Editing a nanobody against an Actinomycetota thioredoxin

Target thioredoxin: MAGNIVSCPSCHAKNRVPSSSSGKPTCAKCHADLPWLVDATDGDFSAAIDTSRLVLVDLWAPWCGPCKMVAPILEKLSKDFAGALKVVKVDVDQSPMTAQRYSASSIPMLLFVRDGDVIDRVVGAQPEHVLRAAIEQQLA

Starting nanobody: EVQLVESGGGLVQAGGSLRLSCAASGSISGINAMGWYRQAPGKQRVVVASITSGGITKYSNSVKGRFTISRDNAKNTVYLQMNSLKPEDTAVYYCWLESTPLIAYWGQGTQVTVSS

Modelled complex:
Amino acid sequence: MAGNIVSCPSCHAKNRVPSSSSGKPTCAKCHADLPWLVDATDGDFSAAIDTSRLVLVDLWAPWCGPCKMVAPILEKLSKDFAGALKVVKVDVDQSPMTAQRYSASSIPMLLFVRDGDVIDRVVGAQPEHVLRAAIEQQLA
Amino acid sequence: EVQLVESGGGLVQAGGSLRLSCAASGSISGINAMGWYRQAPGKQRVVVASITSGGITKYSNSVKGRFTISRDNAKNTVYLQMNSLKPEDTAVYYCWLESTPLIAYWGQGTQVTVSS
């Protein structure tokens, strides 16, 4: 199974985190929750958002300067909200069907998804404190 | 270090045109890409257009067919020709540059105001 290698925030052990799963990723050594941040395409997007965790979808493109401002923020938030948040990154050039589905005419676009439904939409590069507050509100 | 200076903004009537310029200066080791993004009043920063060192252009869907990005490699300058301007194009337009090894630089911005 393809996936990302992440360091456990508690014990620093390296773990492979799957692109999709019915559960949530936990550290094989110490069982701490792991950051869950994955890339998805048109072929696996539906599976990537099929989770009981809050999903933050990042619709981006490699040529998008402001998208590069958001990327490190999302990595930090995936660590800070490990166990509660999944981040799904979608390159709109590689995934035109997903981009069309959500009318991603302006990027970056962030979607909050719960149980497969978009519950909020944010357009443009937001500062970390705004995204953090939005996540906290959705998890309350 | 690298400095980016935008020019060419201003007030224009809907349907009009403007040409933005962005000149890069300083210690530039190499340019991978240059481009433009904008921030409209009360909104956040979204991409407008980019051009690679090899001349490959990309545009956001909201500006395709109306805006043209180009560059002058000898002057390390990127241009944005903005035609058929709409009030929705009102924003501060920022230049950005990605250098080798993948370091990004951002300009101070130039105001474009499109009146109806």

The site comprises the target's Trp63, Cys64, Gly65, Pro66, Lys68 and Met69, with loops around Asp93, Ile107 and Ala125. The nanobody's framework covers much of it: Val47 and Arg45 make backbone hydrogen bonds to target Ile107 and Ala125, while Tyr37, Trp96 and Trp106 rest against the target helix bearing Gly65, Pro66 and Met69. The binding loops CDR2 and CDR3 add further contacts. Residues are numbered sequentially, not by an antibody scheme.

All structures and binding effects here are computed, not measured. Each variant is built on the best design so far, called the template.

1. K58L and Y59N alter CDR2, where Lys58 lies against target Trp63 and forms a salt bridge with target Asp93, and Tyr59 grazes Trp63. With these edits in place, the binder is predicted to fall far short of the template. No reliable bound structure emerges. Losing the charge pair may contribute, but the two edits cannot be separated.

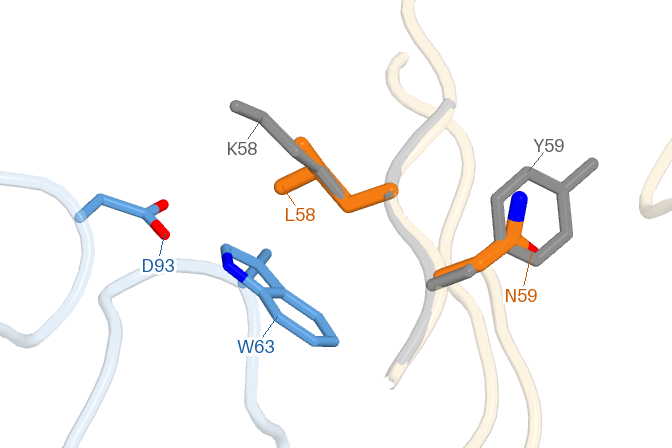
K58L and Y59N are laid onto the template's pose near Trp63 and Asp93, with old side chains gray, new ones orange and target residues blue. Only one of the repeated predictions is pictured each time, with dashes for its possible hydrogen bonds; a bond that most other predictions lack is treated as absent in the text.

2. I103T and A104L change two CDR3 residues that have no steady contact with the target. In the model, these edits render the binder stickier, and the variant becomes the template. Leu104 now reaches target Lys68, Thr103 remains uninvolved, and binder Gln44 loses its contact with target Ala125. Leucine plausibly covers the hydrocarbon stem of Lys68, although its effect is not isolated.

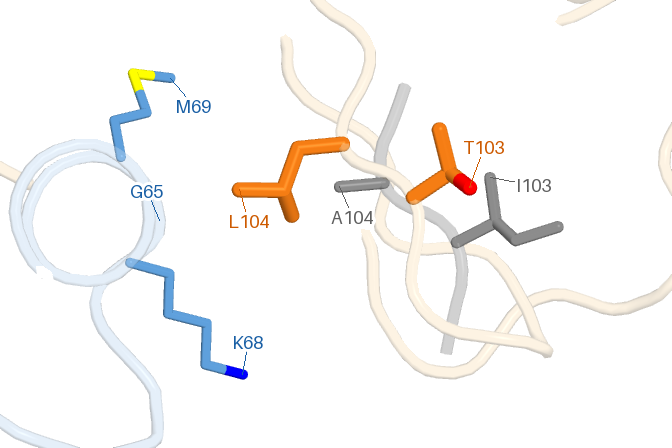
A104L and I103T are shown with target Gly65, Lys68 and Met69.

3. S50D and Y59L replace Ser50, which touches target Trp63 and hydrogen bonds to its backbone, and Tyr59, which brushes the same residue. This variant is expected to bind far worse than the template. Its placement is uncertain. Aspartate normally cannot donate a side-chain hydrogen bond, and its charge may be costly to bury beside tryptophan.

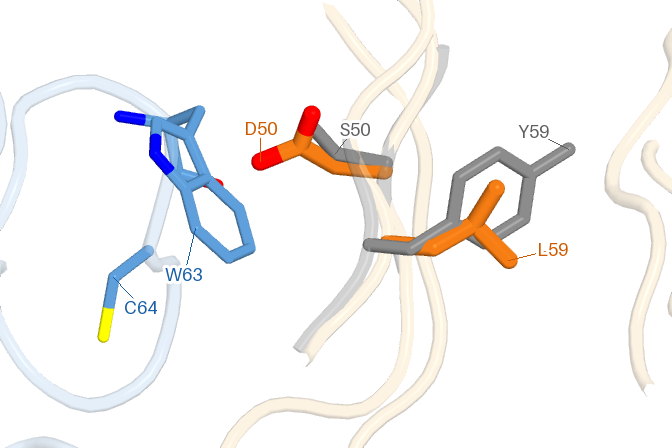
S50D and Y59L are laid onto the template's pose near target Trp63 and Cys64.

4. K58D and Y59S shorten Lys58, which in this template simply rests on target Trp63, and Tyr59, which skims it. Against the template, the variant is predicted to bind far more weakly. No contacts can be assigned with confidence. Asp58 probably covers less of the ring and may repel target Asp93.

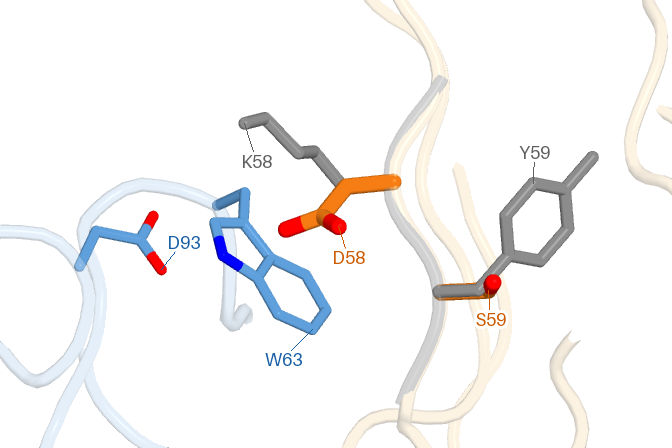
K58D and Y59S are laid onto the template's pose near target Trp63 and Asp93.

5. S50F and K58M put hydrophobic side chains in place of Ser50 and Lys58, both in contact with target Trp63. The prediction classes this variant as strongly affinity-lowering. It finds no dependable pose. Phenylalanine lacks the serine hydroxyl and may crowd the target's backbone, while methionine keeps much of lysine's length but not its charge.

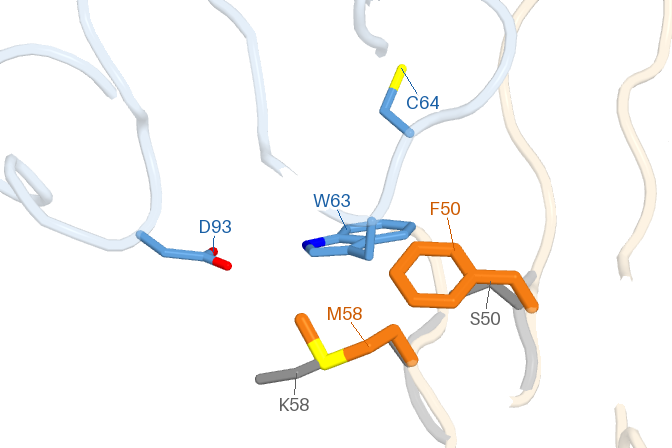
S50F and K58M are laid onto the template's pose near target Trp63, Cys64 and Asp93.

6. S50H and K58V exchange the same two neighbours of target Trp63 for a polar ring and a short, branched side chain. The pair seems to diminish predicted affinity greatly. The bound arrangement is unresolved. Histidine can form hydrogen bonds but may be too bulky here, and valine may be too short to cover the tryptophan.

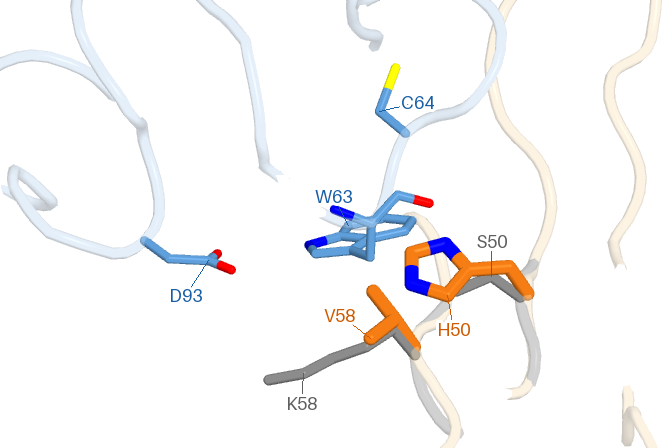
S50H and K58V are laid onto the template's pose near target Trp63, Cys64 and Asp93.

7. Y59F removes a hydroxyl at the fringe of the contact with target Trp63, and E98Y replaces the CDR3 glutamate that forms a salt bridge with target Lys68. With both in place, the binder is predicted to underperform the template by a wide margin. No trustworthy pose results. The lost charge pair is the likelier cause, since tyrosine is neutral and the edit at 59 is conservative.

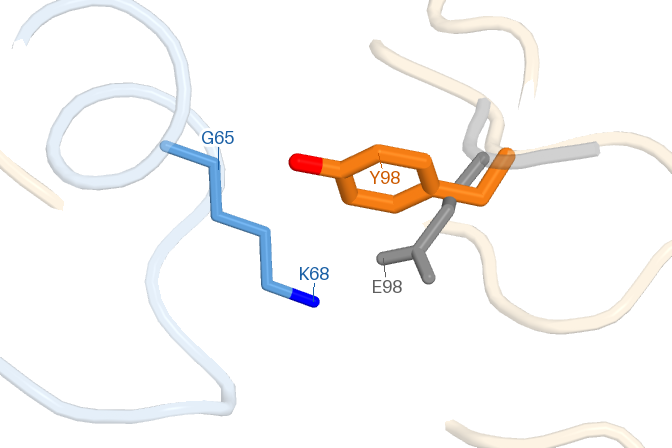
E98Y is laid onto the template's pose near target Gly65 and Lys68.

8. E98P and L104M change both partners of target Lys68: Glu98 pairs with its charge, and Leu104 lies against it. These edits render the modelled binder far less sticky. Its contacts cannot be established. Proline removes the charge and constrains the backbone, which probably matters more than exchanging leucine for methionine.

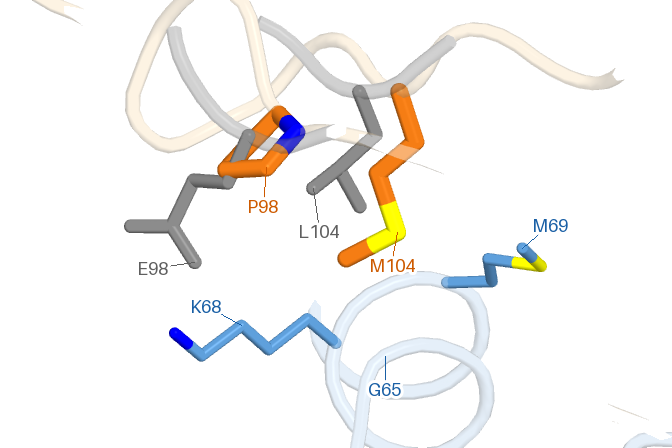
E98P and L104M are laid onto the template's pose near target Gly65, Lys68 and Met69.

9. Y59F and P101S alter Tyr59, in glancing contact with target Trp63, and Pro101, a CDR3 residue with no steady partner. This variant is expected to bind better, and both edits are carried forward. Phe59 still only grazes Trp63 and Ser101 gains no partner, so these contacts do not explain the gain. That Phe59 is tolerated here points further to E98Y as the problem in variant 7.

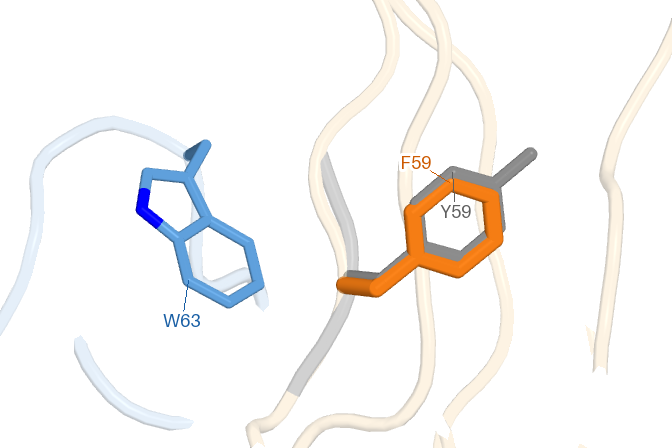
Y59F is shown with target Trp63.

10. F59Y restores the hydroxyl on the ring that skims target Trp63, and E98T replaces the glutamate paired with target Lys68. Against the template, the variant is computed to bind far more weakly. It has no reliable pose. Earlier templates accommodate Tyr59, so the likely cause is threonine's inability to form the salt bridge.

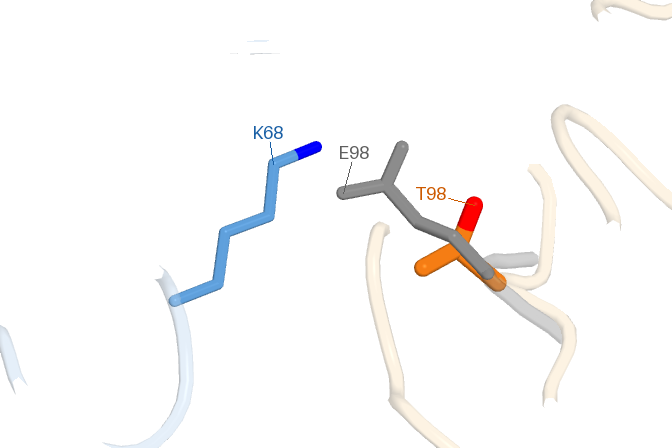
E98T is laid onto the template's pose near target Lys68.

11. K58L and E98M replace Lys58, against target Trp63, and Glu98, paired with target Lys68, with hydrophobic residues. The variant is classed as sharply lowering predicted affinity. No convincing complex forms in the model. Methionine is about as long as glutamate, which suggests that reach cannot replace charge, though K58L could also account for the loss.

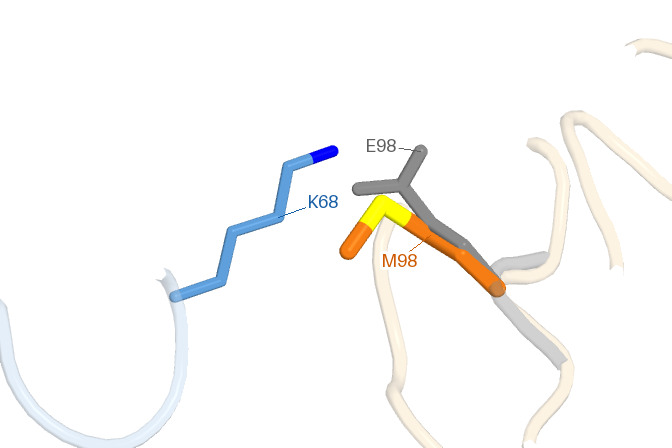
E98M is laid onto the template's pose near target Lys68.

12. S50I and K58H change Ser50, which in this template only brushes target Trp63, and Lys58, which still lies against it. Together they seem to diminish modelled affinity severely. The binder's position is uncertain. Isoleucine adds bulk without a hydroxyl, and histidine is shorter than lysine and mostly neutral; either could spoil the fit.

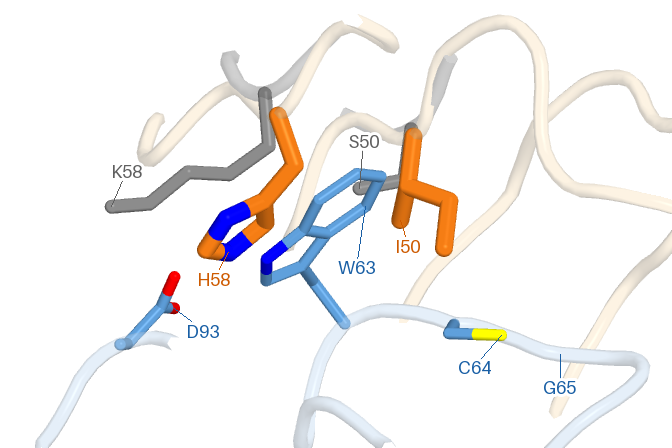
S50I and K58H are laid onto the template's pose near target Trp63, Cys64, Gly65 and Asp93.

13. S50T adds a methyl group to the serine grazing target Trp63, and T100S removes one from a CDR3 residue without steady contacts. With these edits in place, the binder is predicted to outbind the template, and replaces it. Thr50 sits against Trp63 and hydrogen bonds to its backbone, while Ser100 gains no contact. The methyl may add packing and orient the hydroxyl, although T100S could contribute indirectly.

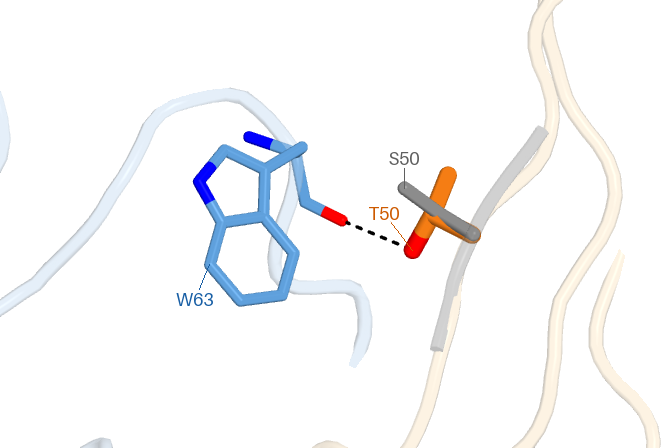
S50T is shown with target Trp63.

14. K58F and L104Q replace Lys58, on target Trp63, and Leu104, which now touches both Lys68 and Met69 of the target helix. In the prediction, they render the binder much less sticky. No pose is well supported. A rigid ring may fit poorly where flexible lysine lies, and polar glutamine may suit the helix patch less well than leucine.

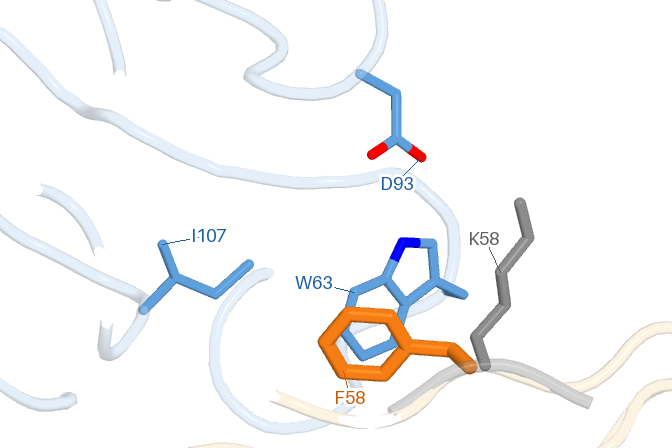
K58F is laid onto the template's pose near target Trp63, Asp93 and Ile107.

15. F59G removes the ring that brushes target Trp63, and L104F enlarges the leucine on target Lys68 and Met69. This variant is expected to bind far worse than the template. The binder adopts a different pose, in which Gly59 has no steady contact. Phe104 touches target Trp63, Cys64, Pro66 and Ile107 and makes a backbone hydrogen bond to Ile107, the role Val47 plays in the template. The new ring may favor this poorer arrangement, or glycine may loosen CDR2.

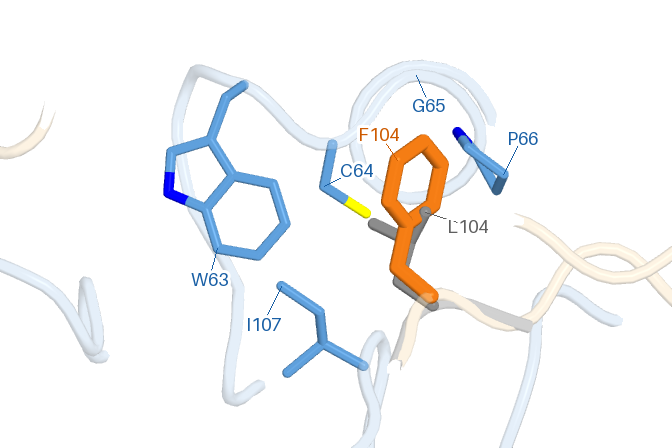
L104F is shown with the old binder laid onto the new pose, near target Trp63, Cys64, Gly65, Pro66 and Ile107.

The best design is variant 13, which carries S50T, Y59F, T100S, P101S, I103T and A104L. It is predicted to bind far better than the starting nanobody, with a confidently modelled interface.

Final nanobody: EVQLVESGGGLVQAGGSLRLSCAASGSISGINAMGWYRQAPGKQRVVVATITSGGITKFSNSVKGRFTISRDNAKNTVYLQMNSLKPEDTAVYYCWLESSSLTLYWGQGTQVTVSS

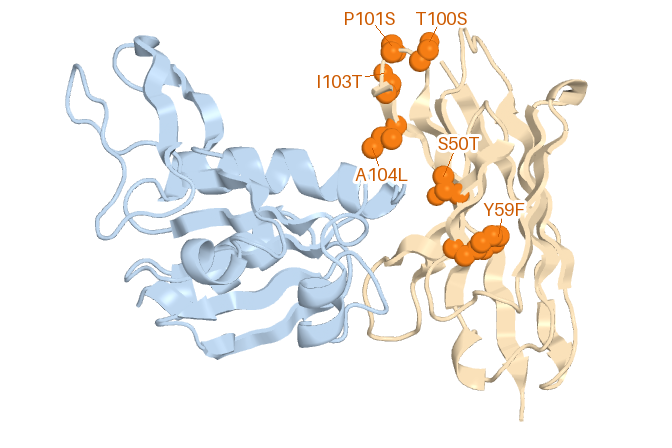
The final complex shows the target in pale blue and the binder in pale orange, with side chains that differ from the start as orange spheres.

The predictions favor a binder that engages both target Trp63 and the adjoining helix. At Trp63, they favor a small hydroxyl side chain at binder position 50, threonine in the best design, and lysine at 58. At the helix, they favor glutamate at binder position 98 to pair with target Lys68, and leucine at 104 to cover Lys68 and Met69. The framework supplies backbone hydrogen bonds through Arg45 and Val47 and aromatic packing through Tyr37, Trp96 and Trp106, although no variant tests these residues.

The predictions disfavor variants that put bulk or charge at binder position 50, replace Lys58 or Glu98, remove the aromatic ring at 59, or exchange Leu104 for methionine, glutamine or phenylalanine. Because every variant carries two edits, each preference at a single position remains an inference.